The target is a CoA-binding domain-containing protein.

Target sequence: MNDTNRLQEILESCRTIAVVGLSNKPHRASYGVASYLLHHGYTIIPVNPTIDEVLGQQSYPTLSDIPVTVDMVDCFRRSEEMEALAVEAIAIRARVLWMQLGVVNEKARDMAEAAGLQVVMDRCTKIDHARLLGSNG

Starting minibinder sequence: SWATLVREAFEVVGKLMPEYANIAKVVRKNADRLDEKRILIILKHLFEKQGDKEGEELLKEAKKTGDIEGFLKKVRKRFEKYYEEKKKQ

Predicted starting complex, target first:
Amino acid sequence: MNDTNRLQEILESCRTIAVVGLSNKPHRASYGVASYLLHHGYTIIPVNPTIDEVLGQQSYPTLSDIPVTVDMVDCFRRSEEMEALAVEAIAIRARVLWMQLGVVNEKARDMAEAAGLQVVMDRCTKIDHARLLGSNG
Amino acid sequence: SWATLVREAFEVVGKLMPEYANIAKVVRKNADRLDEKRILIILKHLFEKQGDKEGEELLKEAKKTGDIEGFLKKVRKRFEKYYEEKKKQ
Repeated sequence: MNDTNRLQEILESCRTIAVVGLSNKPHRASYGVASYLLHHGYTIIPVNPTIDEVLGQQSYPTLSDIPVTVDMVDCFRRSEEMEALAVEAIAIRARVLWMQLGVVNEKARDMAEAAGLQVVMDRCTKIDHARLLGSNG
Repeated sequence: SWATLVREAFEVVGKLMPEYANIAKVVRKNADRLDEKRILIILKHLFEKQGDKEGEELLKEAKKTGDIEGFLKKVRKRFEKYYEEKKKQ
């Protein structure tokens, strides 16, 4: 499967996205990405221990605190934090681990892929959604 | 029984490795839905973080023999032993 088709299938099949490191500051990339995805029909769950709410959605301190099934873990964290986040994504049985622009961790990728997760590294969910699915709204 | 073995092993992990307390909690919470493959991947990661080469070899042997439940019991005992040795230093 080529990369374009794989990215499109991921974005089409995911419904609930946990956005790790989601900022409540409108100028930050994480806010713009989450706002875009929310507008396009995704359920967005912020994960940030320093805030209570973002974009009208309750924030949770950790992935393990989320009370519902998560399809995608969408990460705006430093690359060196990604091994721990991959373990958490595996443990909650997420389907996809997505590392945003500038976030690259090959060990996290290898571990998550070994557990059966699909992994995307160093890409923006908003940019890819707009490019691949943007005509849908 | 499987979920019980997982919860017991990761209870010890959570008590003895504060840096992994959160992951131990989430594994115990999800033990009923976590398969052998996921548990082995998580434990391999923990052994690697600790530099526990003997633990890594036990994991390889468990995969070869298929005795994963026996392995989990050994994991619990190894973490307990590791903690006691660390306290003495």

All structures and shifts in binding described here were predicted by computation, and none was measured.

The first variant carried p.Lys29Arg in the binder's second helix, and predicted binding was essentially unchanged. Lysine had hydrogen-bonded to the backbone of target Ser64, whereas arginine kept the positive charge but only grazed target Ser64 and Ile66. The starting design remained the parent sequence, the best so far and the basis for the next change.

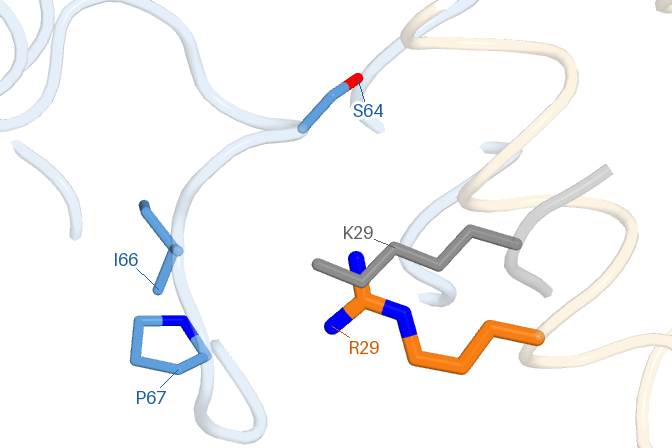
The p.Lys29Arg change, with the old side chain gray, the new one orange, and target Ser64, Ile66 and Pro67 blue. The close-ups each come from a single predicted structure, whose polar contacts are dashed; the description keeps to bonds found in a majority of the models.

With p.Val26Ala, in the same helix, the modelled interface improved. Valine had rested against target Ser64 and Ala91, which alanine only brushed. Binder Ile41 lost contact with target Met111, but binder Asn22 reached target Thr62, and binder Lys25 met target Ser64 and formed a salt bridge with target Asp65. The smaller side chain probably let the helix settle more favorably. This variant became the parent sequence.

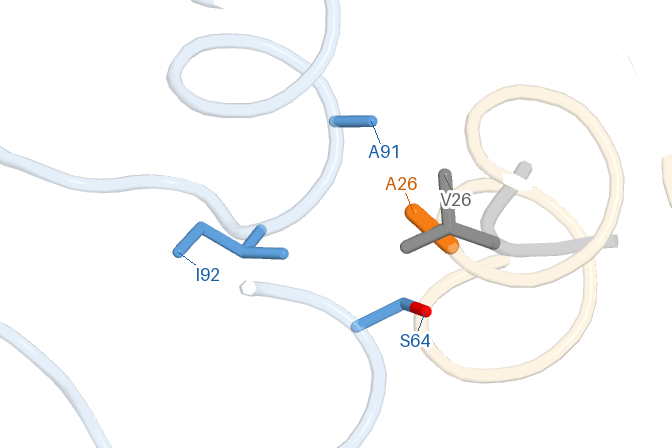
The p.Val26Ala change beside target Ser64, Ala91 and Ile92.

The binder loop change p.Leu34Tyr had a strongly negative predicted effect. Leucine had lain against target Ala91; tyrosine touched target Ala91 and Arg93 and hydrogen-bonded to the target backbone at Ile90 and Ala91. However, binder Asn30 lost its hydrogen bond to target Ala91, and binder Lys25 left target Ser64. Accommodating the ring may have cost more than its new bonds repaid. Leucine was retained.

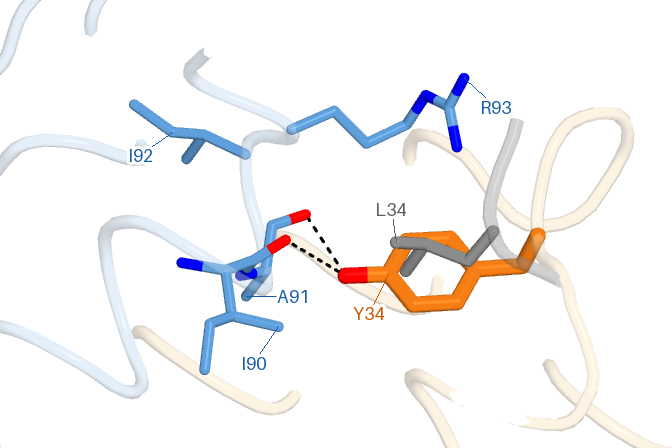
The p.Leu34Tyr change with target Ile90, Ala91 and Arg93.

Predicted binding stayed about level after p.Arg38Lys in the binder's third helix. Lysine preserved the contact with target Ile90 and the hydrogen bond to the backbone of target Ala115. Its charge no longer lay close to positive target Arg93, but this brought no evident benefit, and the parent sequence stood.

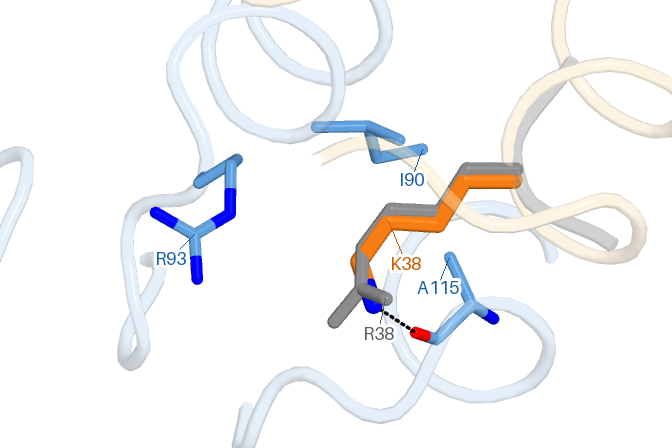
The p.Arg38Lys change near target Ile90, Arg93 and Ala115.

Reversing a charge in the second helix with p.Arg33Asp had a neutral predicted effect. Both residues touched target Arg93 and hydrogen-bonded to it through their own backbone, which needs no particular side chain. Aspartate removed a pairing of like charges without gaining a salt bridge, and was not adopted.

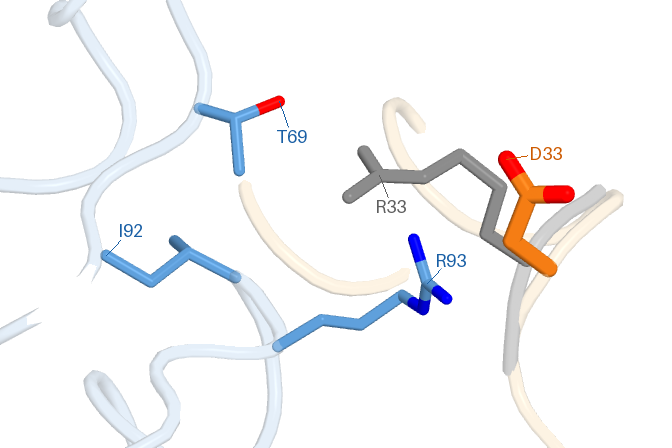
The p.Arg33Asp change alongside target Thr69, Ile92 and Arg93.

In the third helix, p.Ile42Tyr made the modelled interface deteriorate sharply. Isoleucine had nestled against the nonpolar target residues Val87, Ile90 and Ala91. The variant could not be placed reliably on the target, so its contacts are unknown; a large ring with a polar tip plausibly did not fit this patch. Isoleucine stayed.

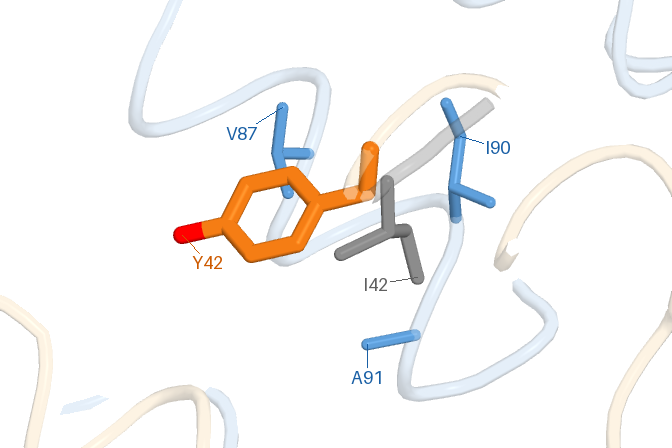
The p.Ile42Tyr variant laid onto the parent sequence's pose, with target Val87, Ile90 and Ala91.

Further along that helix, p.Lys49Ser left predicted binding much as before. Lysine had formed a salt bridge with target Glu83, while the short serine made no lasting contact. The bridge apparently added little, as is common when water competes for charged groups. The parent sequence was kept.

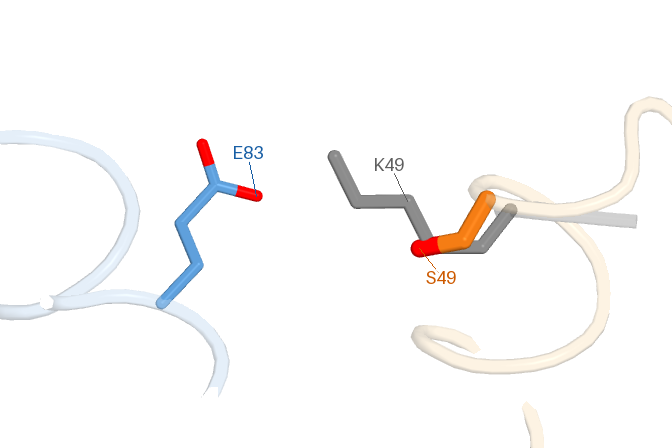
The p.Lys49Ser change and target Glu83.

The predicted effect of p.Arg38Val was neutral. Valine touched target Ala115 but gave up arginine's hydrogen bond there and its contact with target Ile90. Binder Arg33 switched to hydrogen bonds with the target backbone at Ile92 and Arg93, and binder Ile41 regained target Met111, perhaps compensating. The change was not carried forward.

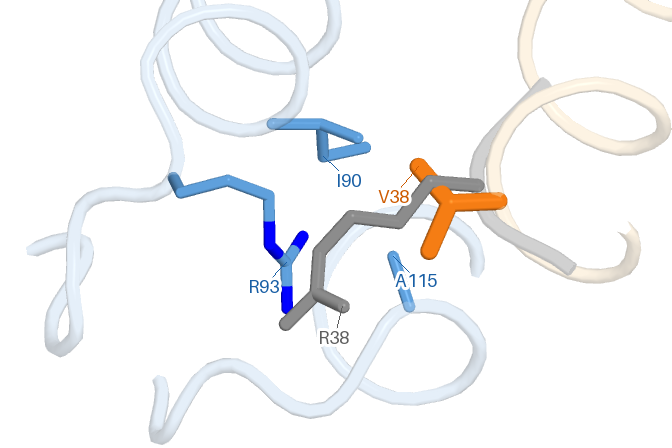
The p.Arg38Val change with target Ile90, Arg93 and Ala115.

In the second helix, p.Asn30Ala reduced predicted binding. Asparagine had leaned on target Ala91 and hydrogen-bonded to its backbone, whereas alanine scarcely reached it. A methyl group cannot replace the bonding of an amide, which likely explains the loss. Asparagine was retained.

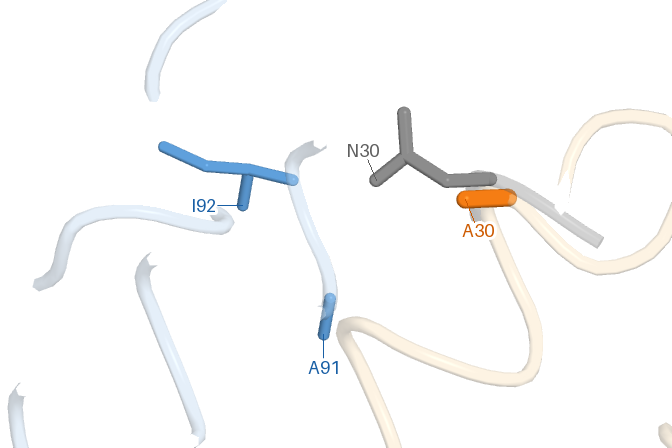
The p.Asn30Ala change beside target Ala91 and Ile92.

After p.Arg38Ser, the modelled interface was neither better nor worse, and the parent sequence stood. Serine only skimmed target Ile90 and Ala115, while contacts elsewhere were both gained and lost. Since arginine, lysine, valine and serine fared alike, this binder position seemed to require neither length nor charge.

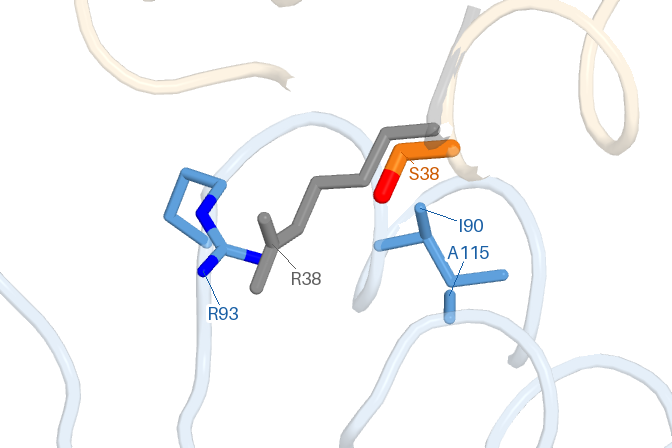
The p.Arg38Ser change near target Ile90, Arg93 and Ala115.

The third-helix change p.Phe47Leu had a positive predicted effect. Neither side chain made sustained contact with the target, so direct contacts do not explain it. Elsewhere, binder Asn22 gained hydrogen bonds to target Ser64 and Glu88, and binder Arg38 no longer sat close to target Arg93. Replacing the ring may have altered how the binder's helices fitted together. Leucine joined Ala26 in the parent sequence.

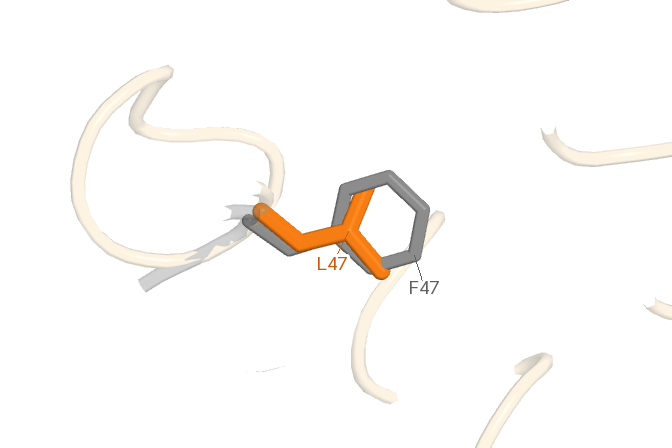
The p.Phe47Leu change, with no target residue near enough to be drawn.

Predicted binding was effectively unchanged by p.Ile23Leu in the second helix. These equally sized nonpolar side chains both contacted target Val87 and Glu88. Binder Asn22 lost its hydrogen bonds to target Ser64 and Glu88, suggesting that those bonds were not decisive. The change was set aside.

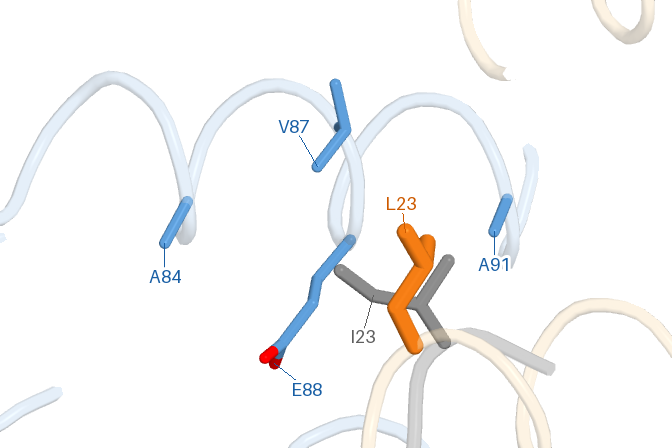
The p.Ile23Leu change among target Ala84, Val87, Glu88 and Ala91.

One residue earlier, p.Asn22Leu caused the modelled interface to deteriorate. Leucine still touched target Thr62, but lost all contact with target Glu88 and the backbone hydrogen bond to target Ser64. Binder Ile23 also parted from target Glu88. A nonpolar side chain probably suited this acidic neighborhood less well than an amide, and the parent sequence kept asparagine.

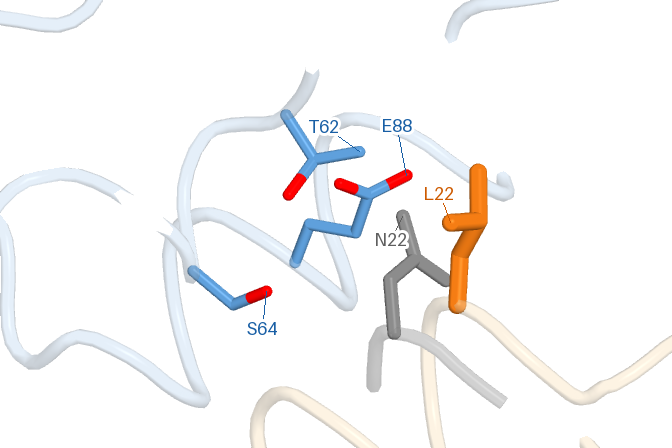
The p.Asn22Leu change beside target Thr62, Ser64 and Glu88.

With p.Ile23Ala, predicted binding was improved. Alanine kept the contact with target Val87 and released target Glu88. Although binder Asn22 lost its hydrogen bonds, Tyr20 in a binder loop now lay against target Ala84 and Val87, and binder Lys25 hydrogen-bonded to target Thr62. As leucine had made no difference, the likely benefit was reduced bulk, which let neighbors reach the target. This variant became the parent sequence.

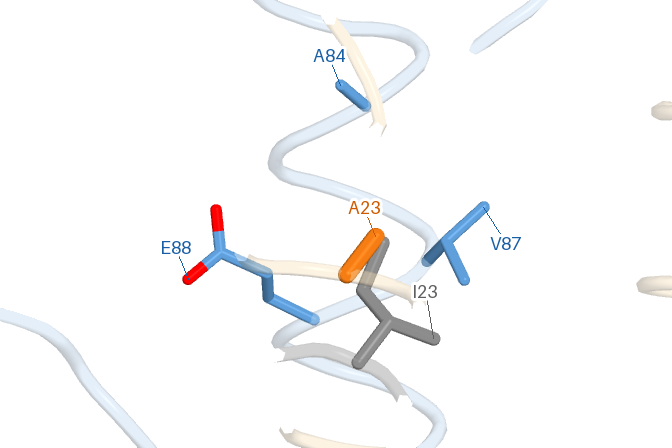
The p.Ile23Ala change with target Ala84, Val87 and Glu88.

In the third helix, p.Ile41Ala had no appreciable predicted effect. Alanine still met target Ala114 and Ala115 but no longer reached target Met111, and other contacts shifted in both directions. The extra nonpolar bulk appeared dispensable, but the parent sequence stayed as it was.

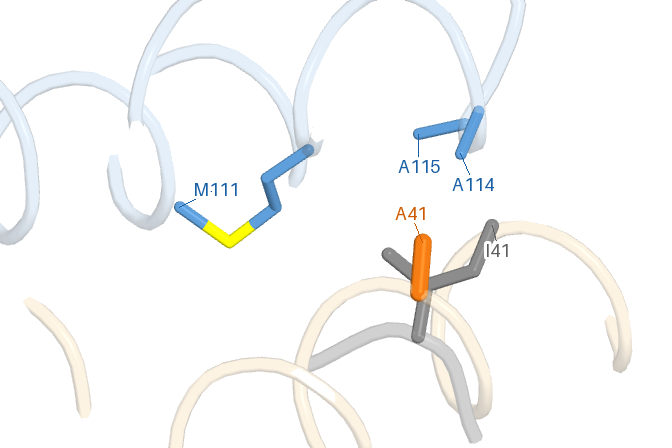
The p.Ile41Ala change near target Met111, Ala114 and Ala115.

The change p.Ala26Ser left predicted binding about the same and was not kept. Like alanine, serine made only glancing contact with target Ser64, Glu88 and Ala91, although binder Asn22 and Lys25 lost their respective links to target Glu88 and Thr62. Given the earlier result with valine, small size seemed to matter more here than polarity.

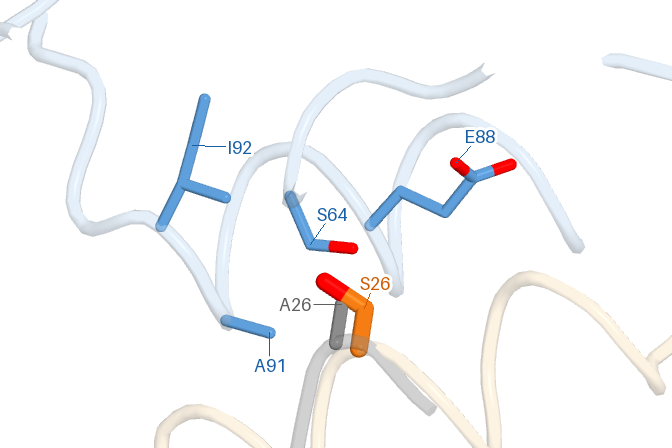
The p.Ala26Ser change beside target Ser64, Glu88 and Ala91.

The best design overall combined p.Ile23Ala, p.Val26Ala and p.Phe47Leu. Its interface was modelled with confidence, and its predicted binding was greatly improved over the start.

Final sequence: SWATLVREAFEVVGKLMPEYANAAKAVRKNADRLDEKRILIILKHLLEKQGDKEGEELLKEAKKTGDIEGFLKKVRKRFEKYYEEKKKQ

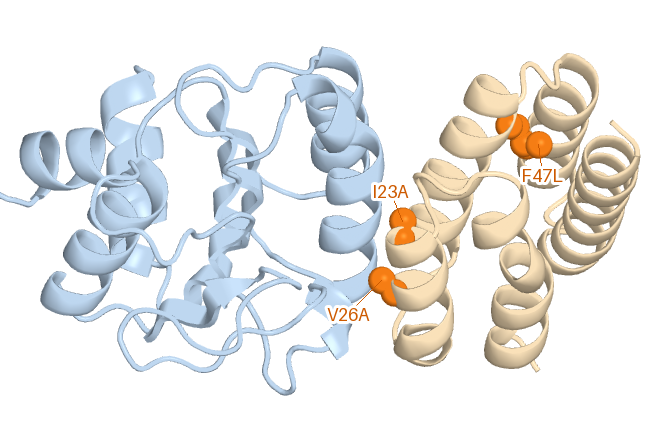
The whole final complex, with the target pale blue, the binder pale orange and the side chains that differ from the start as orange spheres.

Against this target, the predictions favor a binder whose second and third helices fit closely around target Val87, Ile90 and Ala91. Binder Ile42 and Leu34 cover that patch with medium-sized aliphatic side chains, with Tyr20 alongside. Binder positions 23 and 26 do best when small: alanine at 23, and alanine or serine at 26. The polar amide of asparagine is favored at binder position 22, near target Thr62 and Glu88, and at position 30, near the backbone of target Ala91. Away from the contact surface, leucine is preferred to phenylalanine at binder position 47.

Binder positions 29, 33, 38, 41 and 49 touch the target but tolerated each change tried. The predictions argue against leucine at binder position 22, alanine at 30 and branched bulk at 23 or 26, and most strongly against tyrosine at 34 or 42.